The target is a cupin domain-containing protein from Nannocystis, possibly just one domain of it.

Target sequence: MKIGHGPPSQRQDLFGGHGEVLVWDLLAGQSAPPFTSVLSCVLAAGGHVGRHVQQRDSEIVIGLTGCGEAIVDGRVLPFGPGSVVFLPFRSSLELRNERTDAPLRYLIVKATPAGESSATG

Starting binder sequence: DFSEEELRSFDLLFEIIQEYLRENGFFPDARFTRAEFRALFSLRFGNPSVAFVFDPNNGLRPVVLFQ

Computed backbone of the complex, before any changes:
Amino acid sequence: MKIGHGPPSQRQDLFGGHGEVLVWDLLAGQSAPPFTSVLSCVLAAGGHVGRHVQQRDSEIVIGLTGCGEAIVDGRVLPFGPGSVVFLPFRSSLELRNERTDAPLRYLIVKATPAGESSATG
Amino acid sequence: DFSEEELRSFDLLFEIIQEYLRENGFFPDARFTRAEFRALFSLRFGNPSVAFVFDPNNGLRPVVLFQ
């Protein structure tokens, strides 16, 4: 199975946003602690991933193509190729595709919060 | 500090992501290094001081994004 080339999962109006989000799971069931997900994502032209809070994992969002905005804890950041957005556990994310004529492509890597394993003291 | 299992996991994810980027033509002239990748996830673990521990090669890193 080619990574990122099989059938995606489809999401619509994710987290109260609008538009289609296509998701490929690049980890594909492999065990890689502390990582829980490696996702390739496509947010449709004009699309919007609504505001949501990281309730289980930290994540990193990496821009691949397109042009948009990431709103992290209410701060608006430009988001495009090479952008790296770190979302600590409990931070919020909202993602907007600025283009009406092109998708926004990005990666998501999720992992368990490190503080729990190192904070056993 | 990462266990041997965690280090192997970083290598696996790095290979997955690097191959995905290469195969799909994203950033053809640029690559994340393994060190940069690990530093990103040091920040993820809730210990920002680890990510700032005196490596000028990491100065363009997500530590700027965290702040």

All structures and binding changes here come from a computational model evaluating predicted interfaces, not from measurements.

Trial 1 makes N24D and S49A, and the pair is computed to be unfavorable. Binder N24, in the first helix, has no steady target contact, whereas D24 forms a salt bridge with target R105. Loop position 49 makes no lasting contact as either residue. Binder E19 picks up target I3, but binder F27 loses target P81 and binder R44 loses target F86. The new charge pair may not make up for that packing.

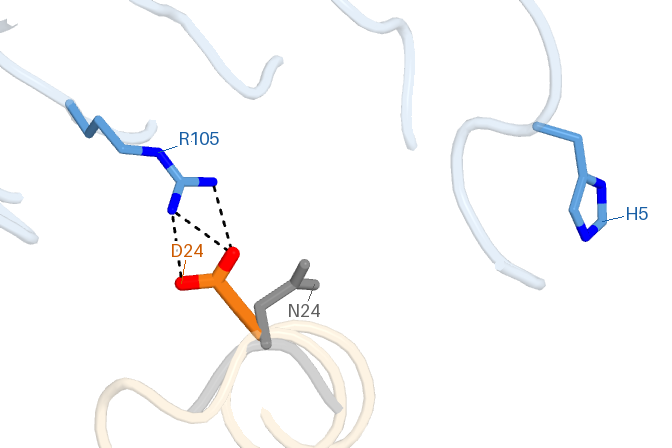
N24D near target H5 and R105, with the old side chain in gray, the new one in orange and target residues in blue. Each close-up shows one of several predicted models, with close polar atoms joined by dashes; only those that persist from model to model count as bonds in the text.

Trial 2 combines S9M with F26M and is predicted to be very harmful. In the parent sequence, S9 sits against target A32 and F35 and hydrogen bonds to the P33 backbone, while the F26 ring rests on target L64, T65 and R105. Methionine is longer than serine and has no hydroxyl, so it may suit position 9 poorly. The variant has no reliable placement on the target, however, so its contacts can't be checked.

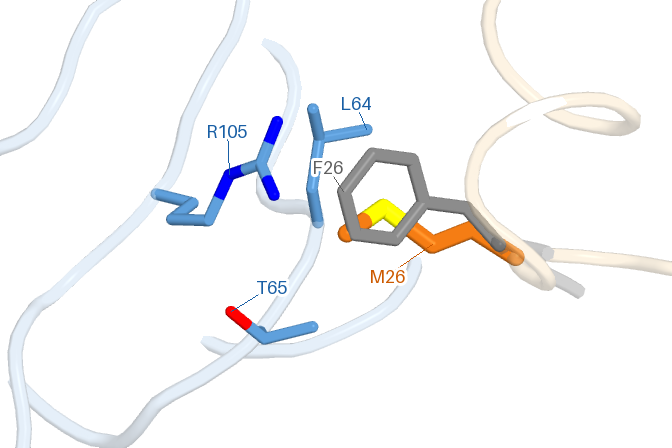
F26M with target L64, T65 and R105.

In trial 3, S9E and F27M are computed to be strongly unfavorable, again without a trustworthy binding mode. Glutamate puts a charge where the small S9 meets a nonpolar target loop. Methionine replaces the flat binder ring that covers target L64, P81 and G82 with a flexible chain. Either could be responsible.

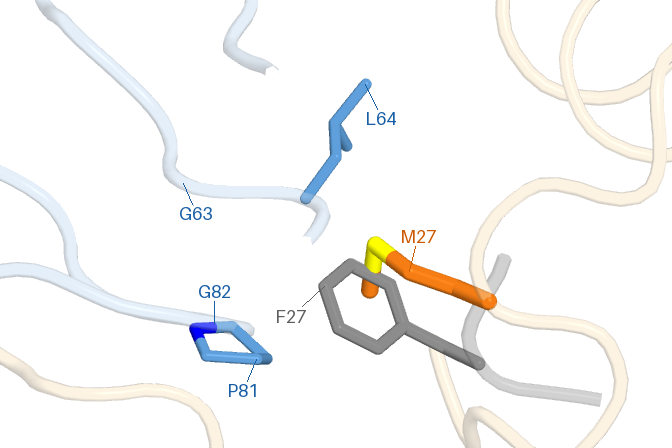
F27M with target G63, L64, P81 and G82.

Trial 4 pairs S9I with Y20S, and the predicted harm is large. Binder Y20 does two jobs from the first helix: its ring lies against target L26 and L107, and its hydroxyl bonds to target S40. Serine keeps a hydroxyl but is probably too short for either job, while isoleucine adds branched bulk at position 9. The model can't place this variant with confidence.

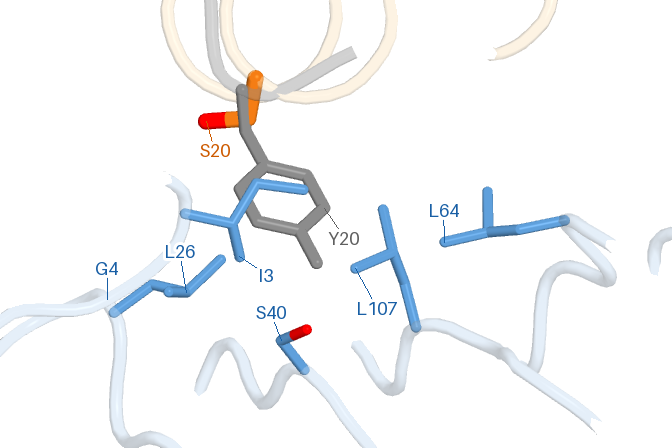
Y20S with target I3, G4, L26, S40, L64 and L107.

Trial 5 brings L13F, F41H and F45Y, together computed to be highly unfavorable. Binder L13 and F41 converge on target F35 from different helices, with L13 also reaching V38 and F41 reaching I60 and V109. Binder F45 touches target A114. A bulkier residue at 13 or a more polar ring at 41 could upset this hydrophobic cluster, though no dependable complex emerges to show it.

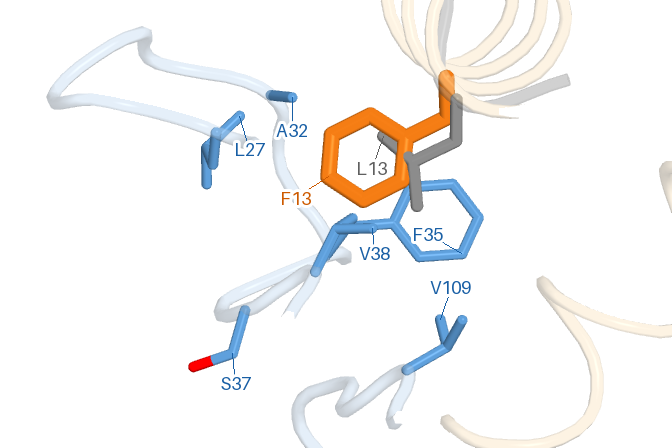
L13F with target L27, A32, F35, S37, V38 and V109.

For trial 6, the mutations are S9G, N24D and F27G, and they are predicted to be harmful. The glycines remove the serine's hydrogen bond to target P33 and the ring on target L64, and they may also loosen the binder's fold. The binding mode is uncertain, so it is unclear whether D24 still reaches target R105.

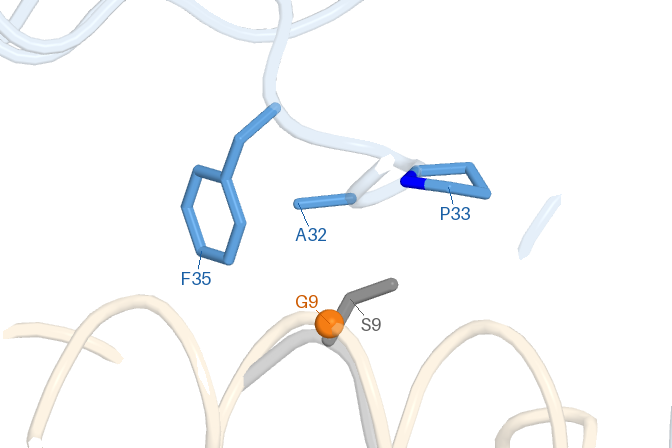
S9G with target A32, P33 and F35.

Trial 7 makes F26A, L40K and F41W, a set computed to be very unfavorable. Binder L40, in the second helix, normally lies on target I60 and V84, a greasy surface that should suit lysine poorly. Tryptophan may crowd the neighboring F41 site, and A26 gives up the ring beside target L64. With no convincing docked structure, these remain guesses.

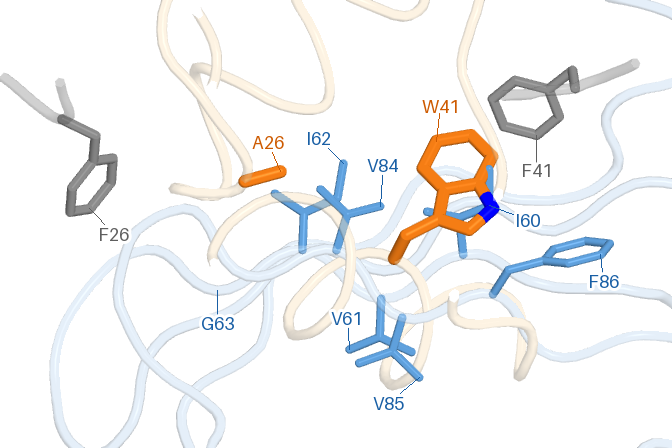
F41W and F26A, with the variant laid onto the parent's pose, shown with target I60, V61, I62, G63, V84, V85 and F86.

Trial 8 introduces V53Q, F54L and V64E, which are computed to be favorable. None of the original residues holds a steady target contact. Now, in the binder's first strand, Q53 hydrogen bonds to the target P81 backbone and packs against G82, while L54 touches G82 and forms a backbone-to-backbone hydrogen bond with it. Binder E64 stays out of contact.

Nearby, binder V50 packs against target F86 and bonds to its backbone, and binder S49 bonds to target D73, although binder F10 loses target F35. The likely gain is that the binder strand pairs with the edge of a target sheet, but no single mutation can be credited. All three carry forward into the new parent sequence.

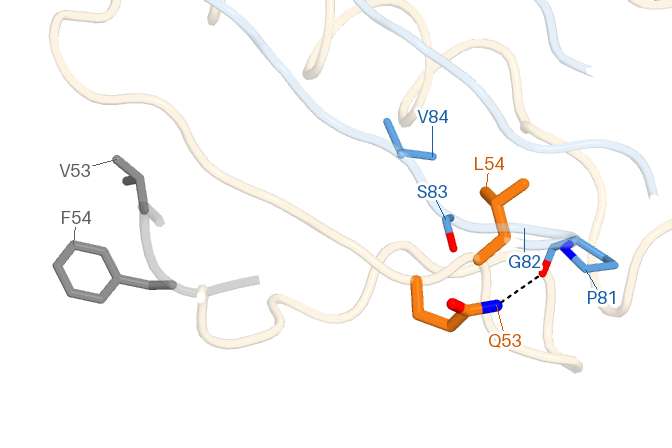
F54L and V53Q, with the old binder laid onto the new pose, shown with target P81, G82, S83 and V84.

In trial 9, E15R, A51L and Q67L are predicted to be harmful. Binder R15 gains packing on target M1, and L67 grazes target R75. In the pairing strand, A51 only brushes target L77, V84 and V85, and leucine makes similarly faint contact with S83, V84 and V85. Binder L40 gains target I60, but binder R44, F52 and L65 lose packing on target P34, V84 and R75, respectively. The extra bulk at 51 may disturb the strand without adding useful contact.

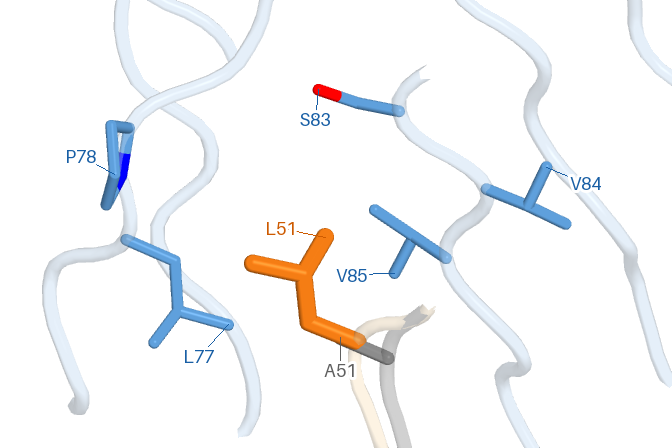
A51L with target L77, P78, S83, V84 and V85.

Trial 10 makes F26D and R61K, and the prediction is that they are helpful. Binder F26 gives up its packing on target L64, T65 and R105, and D26 has no steady contact in its place. Position 61, in the second strand, has none before or after.

The gains appear around position 26: binder L21 meets target L64, F27 meets target T65, and D29 meets target P81, while binder F52 loses its packing on target V84. Removing the ring may let this loop settle differently, though a contribution from K61 can't be excluded. The F26 ring is evidently dispensable here, and both mutations join the parent sequence.

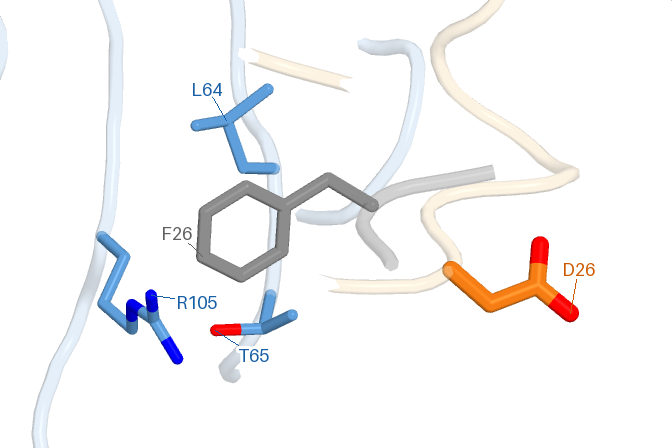
F26D with target L64, T65 and R105.

Trial 11, with I17V, F27A and N47G, is computed to be strongly unfavorable. Binder I17 packs against target V38, but the shorter valine only skims I62, L107 and V109. Binder A27 touches target P81 instead of covering L64 and T65, and position 47 has only faint contacts either way. Binder D26 gains a backbone bond to target L64, yet binder A30 loses that residue and I16 trades target L26 for I3. Shrinking two hydrophobic anchors probably leaves the interface less well filled.

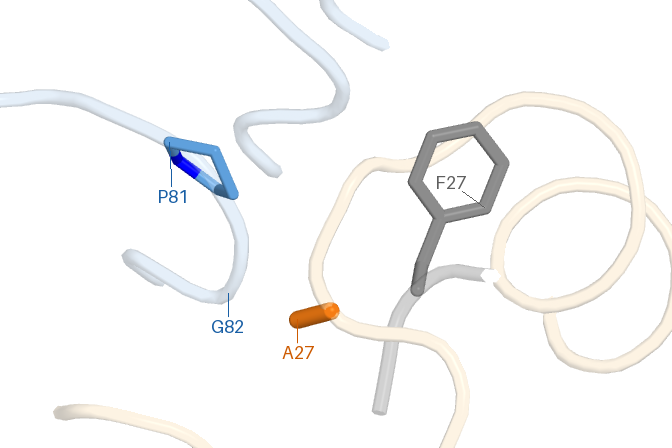
F27A, with the old binder laid onto the new pose, shown with target P81 and G82.

Trial 12 combines F41L, F52Q and F66H, and is predicted to be very harmful. Binder F41 now spans target P34, F35 and A111, of which leucine keeps only F35. Binder Q52 lacks the backbone bond that F52 makes with target V84, and H66 loses a faint touch on target R75. The binder shifts, with L43, R44 and S49 losing target F86, A114 and D73, respectively. Glutamine has the same backbone groups as phenylalanine, so the missing bond presumably reflects a displaced strand.

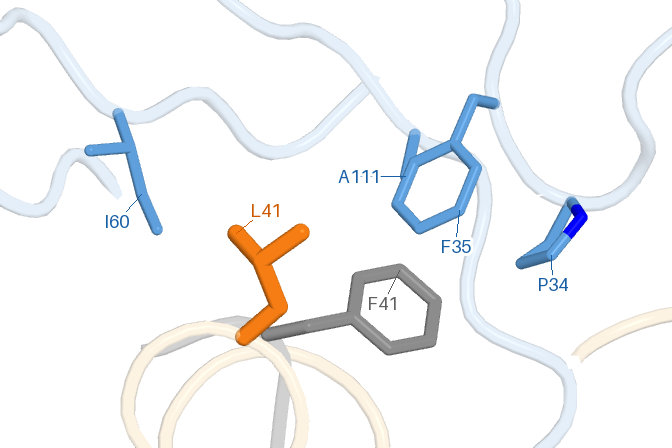
F41L with target P34, F35, I60 and A111.

In trial 13, E23S, F27M and A51Q come out as highly unfavorable in the computation. Binder S23 brushes target K2, where E23 had no steady contact, and M27 keeps target L64 but loses T65. There are new polar contacts, from binder Q51 to the target F86 backbone and from binder D26 to target R105. However, binder L21, D29 and R44 come away from target L64, P81 and F86, respectively. As in trial 1, polar gains seem a poor exchange for packing.

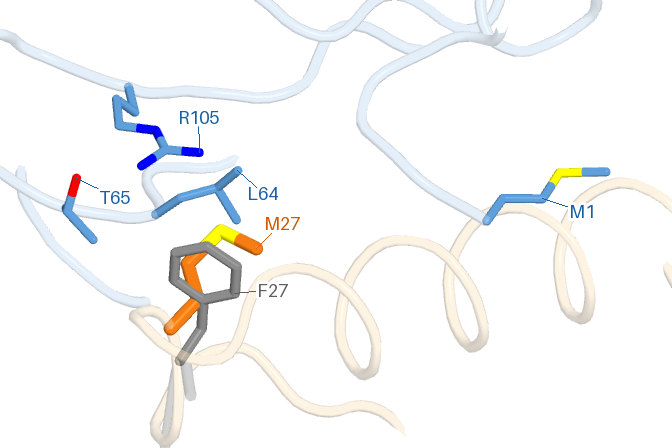
F27M with target M1, L64, T65 and R105.

Trial 14 makes L12I, E23K and F52I, with a large predicted harmful effect. Binder position 12 stays in light contact around target Q30 and A32, and K23 finds no steady partner. Binder I52 keeps the backbone bond to target V84 and adds packing on V84 and F86, which looks like a local improvement. Elsewhere, binder L40 gains target F86, but binder F32 loses target I62, and R44 loses both target P34 and its bond to the T112 backbone. Those losses may matter more, though the contacts don't reveal which mutation causes them.

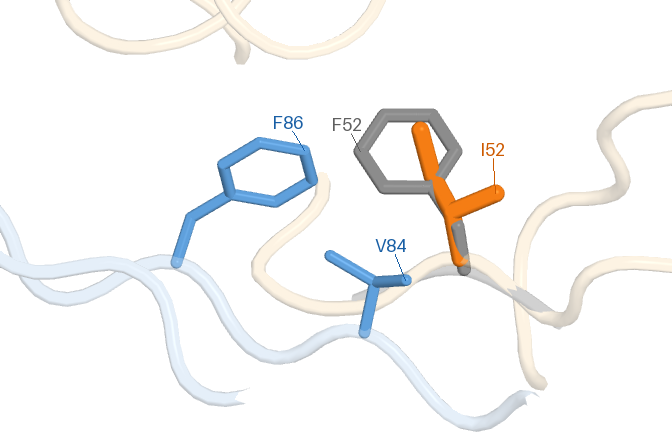
F52I with target V84 and F86.

Trial 15 pairs L12H with N24D and is computed to be very unfavorable. Binder H12 turns a light touch on target Q30 into a hydrogen bond. In this parent sequence, N24 packs against target I3 and bonds to the backbone of K2 and I3. Aspartate, which lacks the amide's hydrogen bond donor, trades these for a salt bridge with target R105, which binder D26 also joins. Binder D29 loses target P81, and L54 loses target V84. Every variant containing D24 fares worse, suggesting that the neutral amide fits better, although the mutation is never tested alone.

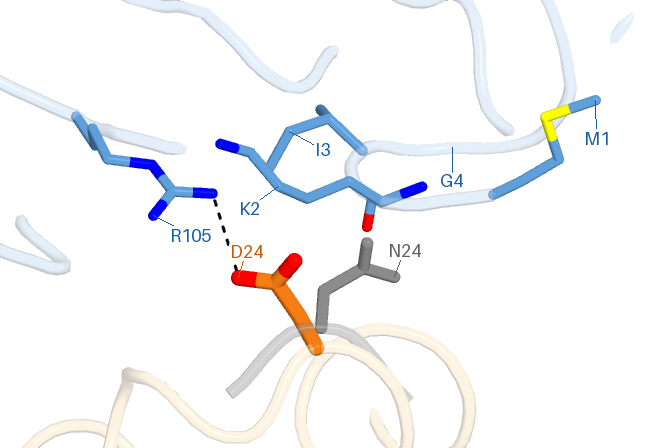
N24D with target M1, K2, I3, G4 and R105.

Trial 16 makes F41L and L43S, which are predicted to be strongly harmful. Again, binder L41 retains target F35 but not P34 or A111. Binder L43 lies against target F86, which serine hardly reaches. Binder L40 and F52 pick up F86, but R44 loses it, and binder F32 and F45 lose target I62 and A114. The second helix appears to need its larger nonpolar side chains to stay well seated.

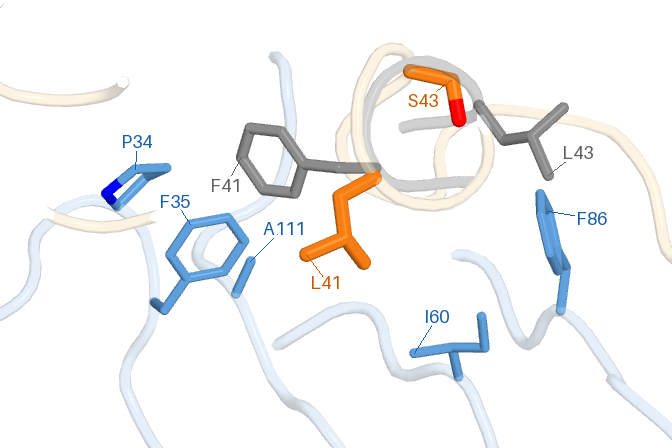
F41L and L43S with target P34, F35, I60, F86 and A111.

The best design is the one from trial 10, carrying F26D, V53Q, F54L, R61K and V64E. It has a confidently modelled interface and is predicted to bind far better than the starting binder.

Final sequence: DFSEEELRSFDLLFEIIQEYLRENGDFPDARFTRAEFRALFSLRFGNPSVAFQLDPNNGLKPVELFQ

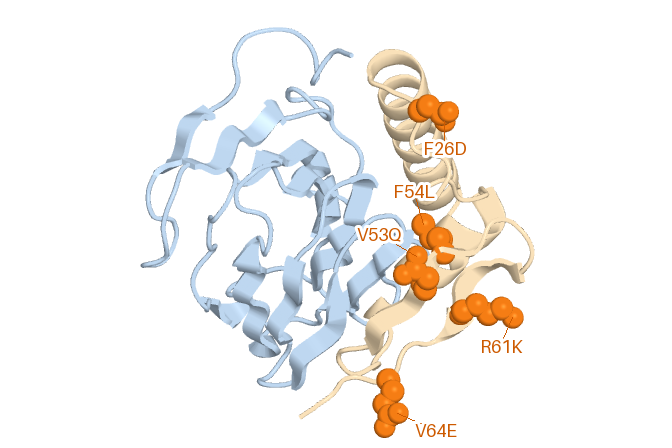
The whole final complex, with the target in pale blue, the binder in pale orange and side chains that differ from the start as orange spheres.

For this target, the predictions favor broad hydrophobic coverage supported by hydrogen bonds to its backbone, bearing in mind that every mutation was tested in combination. On the binder's first helix, they favor a small hydroxyl residue at 9 beside target A32 and P33, and aliphatic L13 and I17 over target F35 and V38. They also favor Y20 reaching target S40 and an amide at 24 for the target K2 and I3 backbone. In the following loop, F27 covers target L64 and T65, while position 26 can be small and polar.

On the second helix, the preference is for nonpolar L40 and L43 against target V84 and F86, phenylalanine at 41 across target P34, F35 and A111, and R44 bonding to the target T112 backbone. Binder V50, F52 and L54 pair with the backbone of target F86, V84 and G82, with a small alanine at 51 and Q53 bonding to target P81.

The predictions argue against shrinking the hydrophobic anchors, making them polar, or enlarging positions 9 and 51. They also discourage pursuing a salt bridge with target R105 at the expense of the surrounding packing.